# Nanobody substitutions against a Flavobacterium DUF4595 domain-containing protein

Target, the DUF4595 domain-containing protein: MKRLSIVLGVAAIALLASCSNDEFVDTIDDSSSEIDGKLNPNAVLVKRIVATSNNGGSVTTDDYVYNGSKLSKVVSTDGRQVSYIYTGNLITERDYFNNNVLNSKELYEYNANNQLTTYKRINSSNTVTYKAVFSYNSDGTVTVNGYRGDVVSQSNMKVNRKIFFSNGKVSRMETYRTVNGSPVTEAHDFSYDTKNSPFKGILGFDKLTYHDIALNGNVNNVTSIAVSGVSAANSVSDQIQYTYNSGNYPVSANRGSVTFQYYY

Starting nanobody, numbered sequentially like the target: EVQLLESGGGLVQPGGSLRLSCAASGRPLEDYYTAWFRQAPGKERELVSEIDEYDNTYYADSVKGRFTISRDNSKNTLYLQMNSLKPEDTAVYYCNARDSVIPSGINYWGQGTLVTVSS

Predicted structure:
């Protein structure tokens, strides 16, 4: 069974217009992690996200720690922590900790065009437990081939996905499964607002999006997720409602039984 | 959104065993970092064990070797097998699912199930 990762708050590829001429002010999006291929020292960076469960006692605070626009780590009050390692402007490793104990590593490899090609998950015993290979199709879709198992048997287990784009954002992800000998397609369909993702200014986040469908290419915020091709018990769709600050960044969100507060 | 319902708590003598279950609906648990937390009276909630979507596991030192986390994807259910129980294991045990650490994920919690270890 293949992971379908996180939806909320995914950073997206910047698609904003270039400079105008004459009397028009440049419309370059100066909140992105890069402007004209250079690091953006004025990027808007989320510092803290607080998630409150409607069950009345469950508050989790995630603190985002930066070195410039590079995300150094995220520390959660639930004892989870992720550290980020960059090679140049690209995230090449994430280290996942539980209560300060290293649990797993995630490795990222890129092609010459800085597109993600390989993801690996490595456990605390230095065994590869999952590998994904990303192929960029001529029709603009991305094929993801996932392999489970140890280092020796990585080729023996396969979970396939296809990622679809509309307006530079992930519009749909399909996961192809076999259930009782018959092919089944699980699908997630995404809708967006026209406002800024809280993660838009984080250097390298836009390149991780193909590993995690929720991270793929979103300069905007996901407002709905429709799930199909799974059992009725597992096909609940989400609607996410936001409030925004004057910079058009979320300050709050509601998704079902969870409320988020964002701090910049 | 995933809904979580714990069961299997109760009163047990020291050295005994219990198996906690967490039935999930709304989303497949294999897509989450799934965990058991516990909260003893007068103490902060603590992470006991976690299993991720690739079956990597974590155990707190206080339970390592005695507790086993597992997930049955066909039943969409998370388990905690608790052996060699001690009075200090007395707590409300919570099922947790988190869809990602980065970007900040949603924490879903069950209502909890009480485990009491006493003679």

All structures and effects on binding here come from prediction, and none has been measured.

## 1. G26N+D31G+Y33F+Y108P

Might you tell me whether G26N+D31G+Y33F+Y108P is predicted to weaken binding? Yes, greatly, so the starting design remains the template, the best so far.

In the binder's CDR1, F33 still lies against target Y96 but lacks the hydroxyl for a hydrogen bond to target R121. N26 loses the backbone bond to target A233, and CDR3's P108 only grazes target V258. These losses probably outweigh removing D31 from near the target's negative E186.

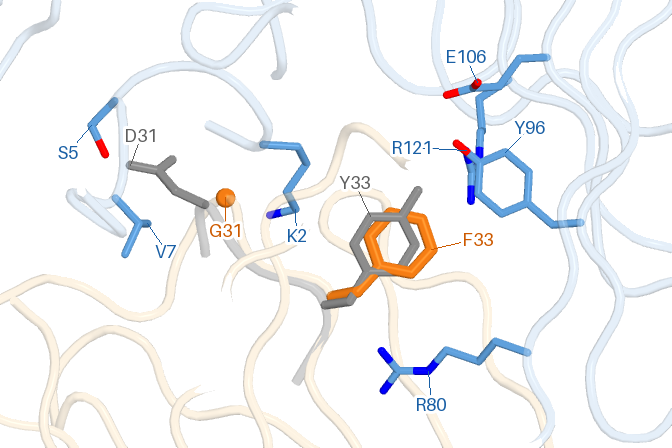
Y33F and D31G near target Y96, R121 and S5, with old side chains gray, new ones orange and target residues blue, as in every close-up. In every panel, a dashed line is a polar contact in that particular model; the text counts only contacts that most of the models share.

## 2. Y58E+I102L+P103V+S104T

Is Y58E+I102L+P103V+S104T expected to enhance or reduce affinity? To reduce it sharply, and the template stands.

CDR2's Y58 rests on target N98 and hydrogen-bonds to N99, whereas glutamate bonds to target S124. The binder moves, and CDR3 changes partners: L102 meets target Y96, V103 takes over target V74 and V82, and T104 meets target Y64. No single substitution can be blamed.

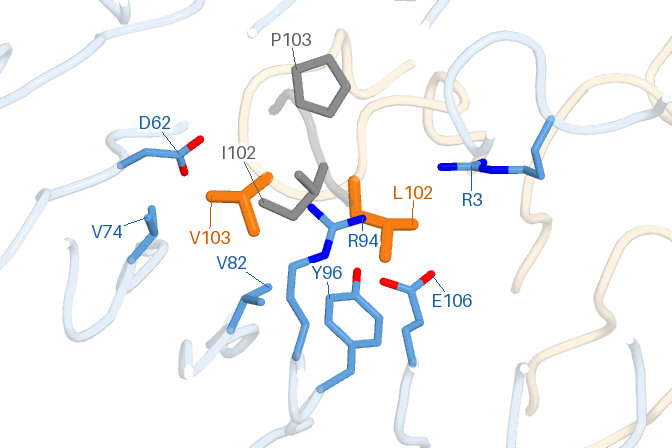
P103V and I102L near target V74, V82 and Y96, with the old binder laid onto the new pose.

## 3. I102G

May I ask whether I102G is predicted to bind less or more avidly than the template? More avidly, and it becomes the template.

CDR3's isoleucine covers target V74 and V82 and makes a backbone hydrogen bond to target R94. Glycine only brushes this patch, so the contacts do not explain the gain. Perhaps its flexibility lets the loop settle with less strain.

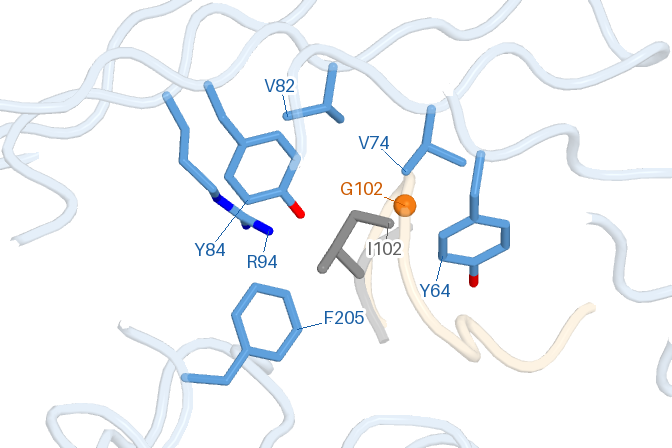
I102G beside target V74, V82 and R94.

## 4. Y33N+E50R+N96T+I106Y

Up, down or flat: where does Y33N+E50R+N96T+I106Y send predicted binding? Far down, so the template is kept.

CDR2's E50 forms a salt bridge with target R80, and arginine replaces that attraction with a matching charge. Binder N33 loses target Y96 and R121, T96 loses the hydrogen bond to target R80, and Y106 leaves target R255 and F260. The binder shifts, plausibly because several supports vanish together.

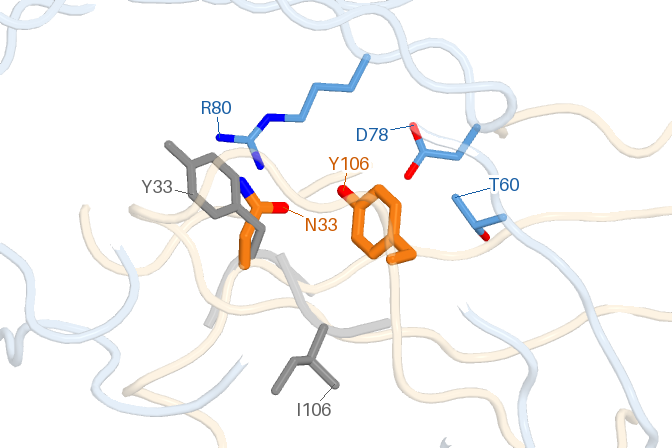
I106Y and Y33N with target T60, D78 and R80, the old binder laid onto the new pose.

## 5. Y54M

I wonder, does Y54M make a weaker binder in the model? Yes, a weaker one, and it is set aside.

CDR2's Y54 lies against target R121 and Y130. Methionine keeps Y130 and reaches target K158 and R148, but lets go of R121. A flat aromatic ring probably suits the arginine and tyrosine pair better than a flexible chain does.

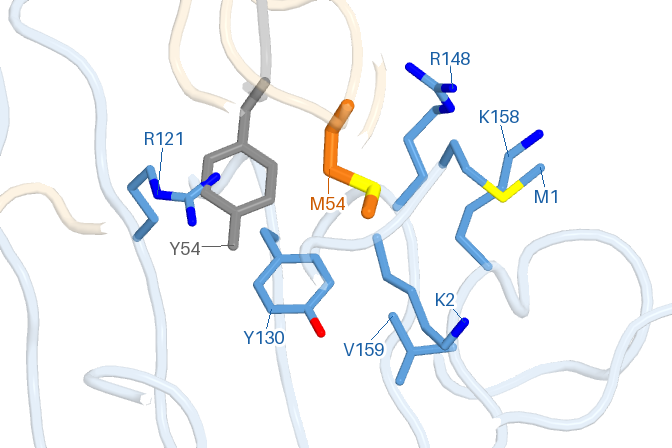
Y54M among target R121, Y130, R148 and K158.

## 6. G26M+R27Y+E30Q+R98E

Should we expect G26M+R27Y+E30Q+R98E to raise or lower affinity? To lower it greatly, leaving the template unchanged.

CDR1's R27 loses its salt bridge to target D238, and CDR3's R98 loses those to target D62 and D78. The binder docks differently, with E98 pairing with target R148 and R161. M26 loses the backbone bond to target A233, while position 30 stays peripheral. Removing both arginines from their acidic partners is a likely cause.

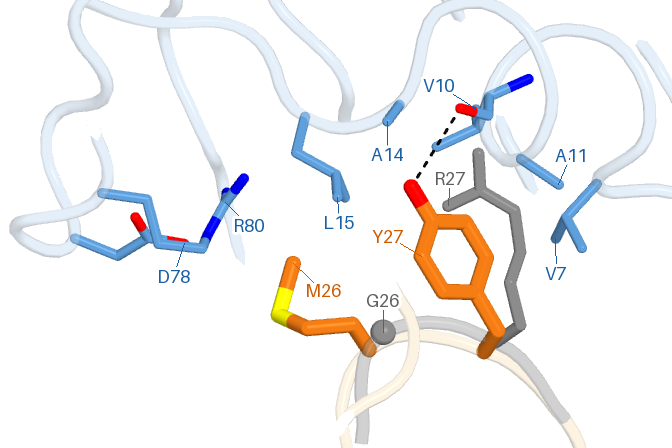
R27Y and G26M with target A11, D78 and R80, the old binder laid onto the new pose.

## 7. P28Y

Could you tell me whether P28Y binds less or more avidly in the prediction? More avidly, and it is the new template.

CDR1's proline touches target R3 and N234. Tyrosine keeps N234 and spreads across target R177, V179, E186 and V230, while binder G26 gains a backbone bond to target V236. The larger ring and a less constrained backbone may both help CDR1 fit.

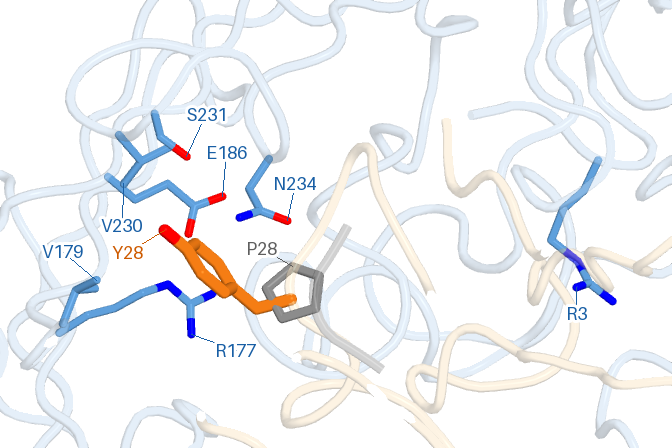
P28Y among target R177, V179, E186, V230 and N234.

## 8. Y33P+E53P+N56D+I106V

Is computed binding up, down or flat with Y33P+E53P+N56D+I106V? Down, and the template stays.

Binder P33 has no lasting partner, giving up target Y96 and R121. In CDR2, P53 loses a salt bridge to target R121, though D56 supplies another. CDR3's V106 keeps target F260 and trades R255 for V258. The binder shifts, and losing its Y33 ring is a plausible contributor.

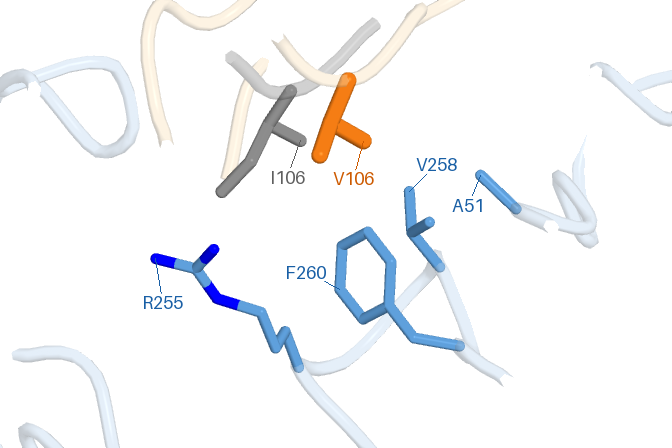
I106V near target R255, V258 and F260.

## 9. Y54F+V101P+P103V+I106E

Might you say whether Y54F+V101P+P103V+I106E is predicted to bind more weakly? No, more strongly, and all four substitutions join the template.

CDR2's F54 keeps target R121 and Y130, suggesting that the hydroxyl is dispensable. Where binder V101 made only glancing contacts, proline nestles against target V74, R80 and V82, with a backbone bond to target R94. Binder V103 leaves target Y64 and V74 and bonds through its backbone to N216. Binder E106 gives up target F260 but stays beside the positive R255. CDR3 seems better seated, although the credit cannot be divided.

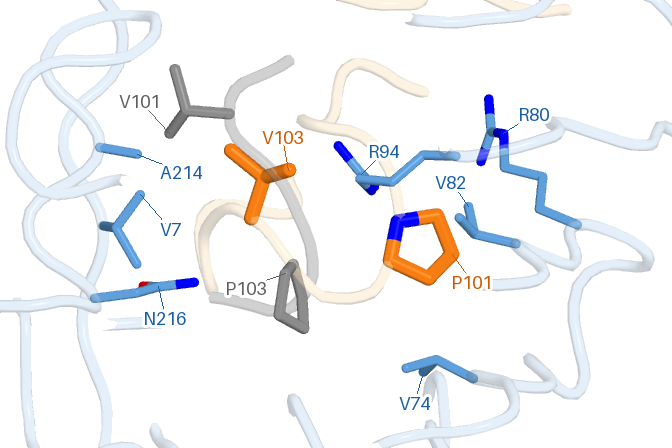
P103V and V101P near target V74, R80, V82, R94 and N216.

## 10. S104T

Is S104T expected to be affinity-enhancing or affinity-reducing? Neither to speak of, so the template keeps serine.

CDR3's S104 only skims target I6. Threonine, one methyl group larger, touches target F199 and hydrogen-bonds to N216. These added contacts bring no evident benefit.

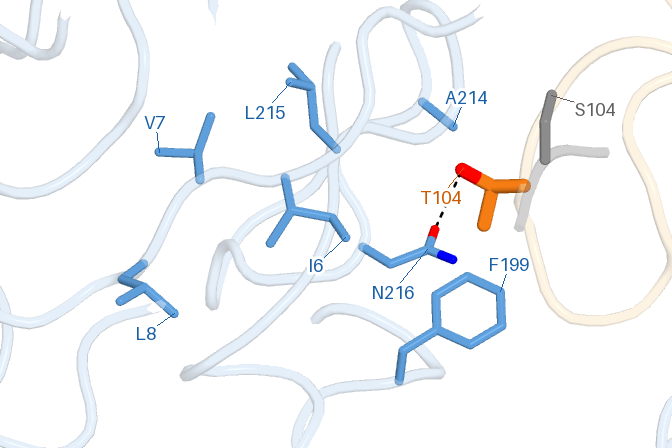
S104T near target I6, F199 and N216.

## 11. Y33L

May I ask whether Y33L is modelled as less or more avid than the template? Far less avid, and it is dropped.

Leucine in CDR1 still meets target Y96 but cannot hydrogen-bond to target R121. This lone substitution suggests that hydrophobic contact is not enough here. The site appears to favor tyrosine's ring and hydroxyl together, consistent with the earlier mutants carrying F, N or P.

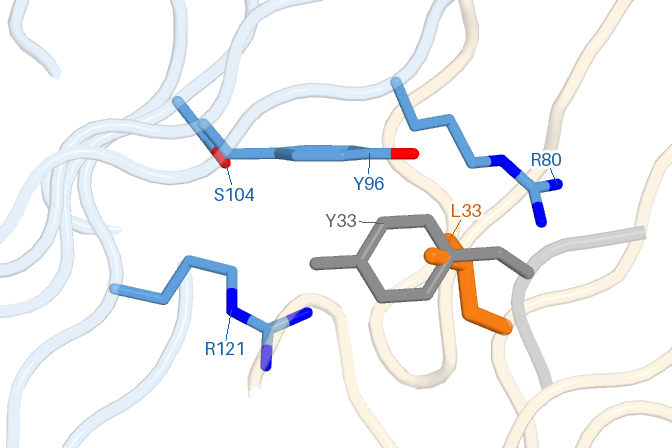
Y33L beside target Y96 and R121.

## 12. D31N

Up, down or flat: how does D31N affect predicted binding? Essentially flat, and the template is retained.

CDR1's aspartate lies against target K2 and R3 and hydrogen-bonds to the R3 backbone. Neutral asparagine holds no lasting contact, so this link to the target's N-terminus probably contributes little.

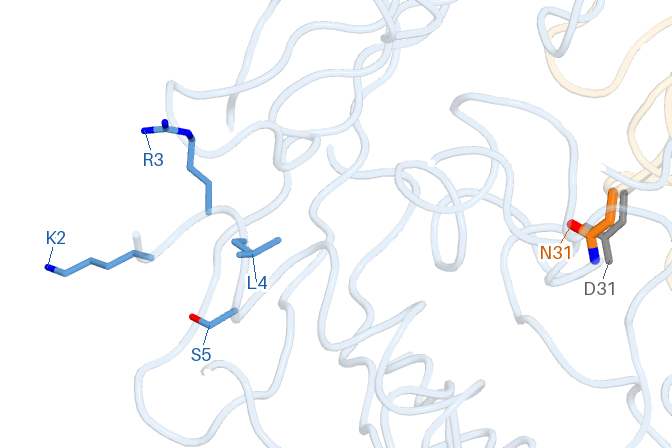
D31N near target K2 and R3.

## 13. E53A

I wonder whether E53A weakens the binder in the model? No, it is about equivalent, and the template keeps glutamate.

Alanine removes a CDR2 salt bridge to target R121 and merely brushes target K158. Binder D52 also pairs with R121 in the template, which may make the second bridge redundant.

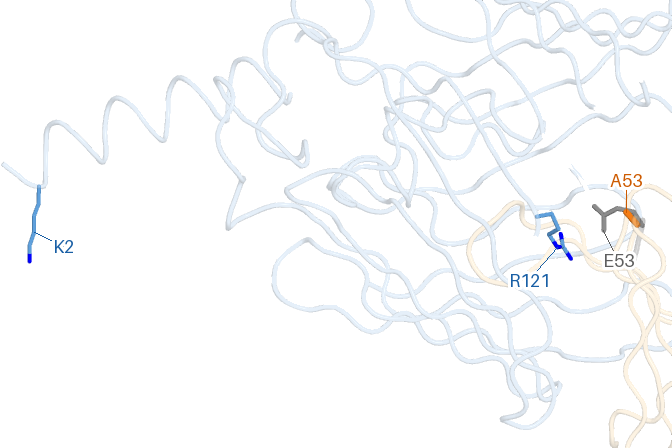
E53A with target R121 and K2.

## 14. P101H

Is P101H expected to strengthen or reduce affinity? To reduce it steeply, so proline stays.

CDR3's histidine loses the fit against target V74, R80 and V82 and the backbone bond to target R94. It leans on the target's R94 and E106 instead. Proline's compact, rigid ring probably shapes the loop for this patch in a way that histidine cannot.

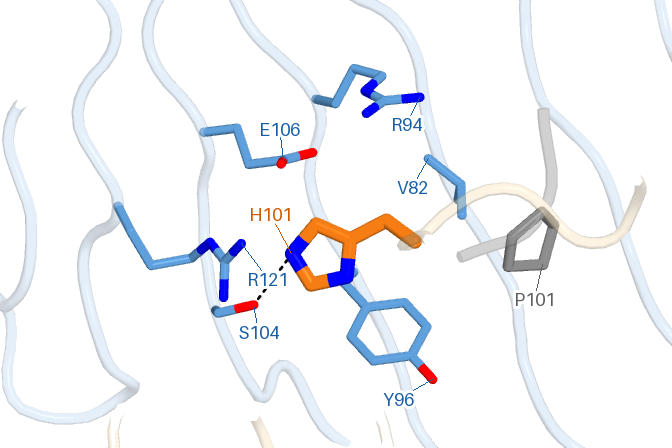
P101H near target V82, R94 and E106, with the old binder laid onto the new pose.

## 15. F54Y+N56D+Y58K+P101I

Would you tell me whether F54Y+N56D+Y58K+P101I is predicted to bind less or more avidly? Much less avidly, and the template holds.

The binder adopts another orientation. Its Y54 keeps target R121 and Y130, and D56 gains a salt bridge to R121. However, binder K58 loses target N98, N99 and V101, and binder I101 leaves the target's V74 and V82 patch. Those two losses are the likelier causes, though neither is isolated here.

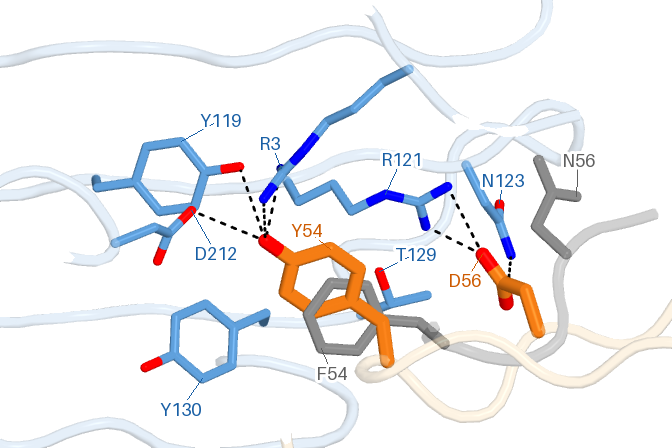
F54Y and N56D near target Y119, R121, N123 and Y130.

## 16. N56H

Does N56H move computed binding up, down or leave it flat? Roughly flat, so the template keeps asparagine.

CDR2's histidine stays against target N123 but loses asparagine's hydrogen bonds to target N103. Those bonds appear to matter little.

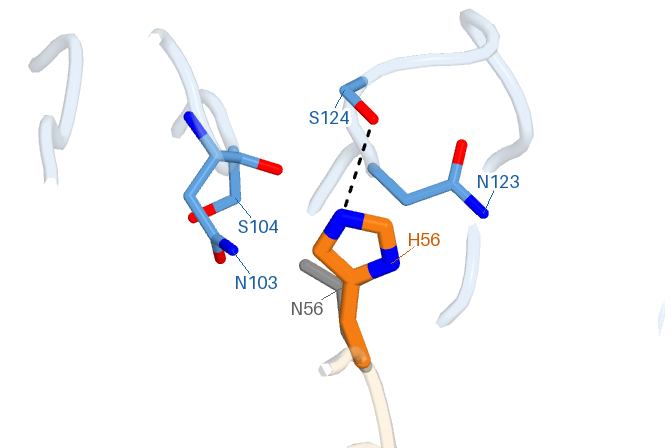
N56H near target N103 and N123.

## The resulting design

The best design carries P28Y+Y54F+V101P+I102G+P103V+I106E. It is predicted to bind far better than the start, with a confidently modelled interface.

Its sequence: EVQLLESGGGLVQPGGSLRLSCAASGRYLEDYYTAWFRQAPGKERELVSEIDEFDNTYYADSVKGRFTISRDNSKNTLYLQMNSLKPEDTAVYYCNARDSPGVSGENYWGQGTLVTVSS

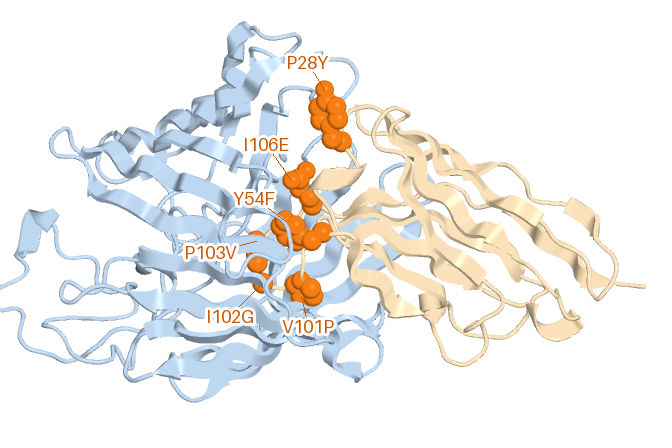
The whole final complex, with the target pale blue, the binder pale orange and side chains that differ from the start as orange spheres.

## What the target wants

The predictions favor aromatic residues in CDR1 and CDR2: tyrosine at 33 for target Y96 and R121, tyrosine at 28 near target N234, and tyrosine or phenylalanine at 54 for target R121 and Y130. In CDR3, they favor compact residues, with P101 against target V74 and V82 and glycine at 102.

They also favor keeping complementary charges: binder R27 with target D238, binder R98 with target D62 and D78, and binder E50 with target R80. Binder Y58 against target N98 looks worth preserving too. The evidence for these four is less direct, since each changes only alongside other positions.

Binder positions 31, 53, 56 and 104 tolerate the single substitutions tried, without predicted gain. The predictions argue against replacing binder Y33, removing the ring at 54, putting bulkier residues at 101, or reversing the charges at 50 and 98.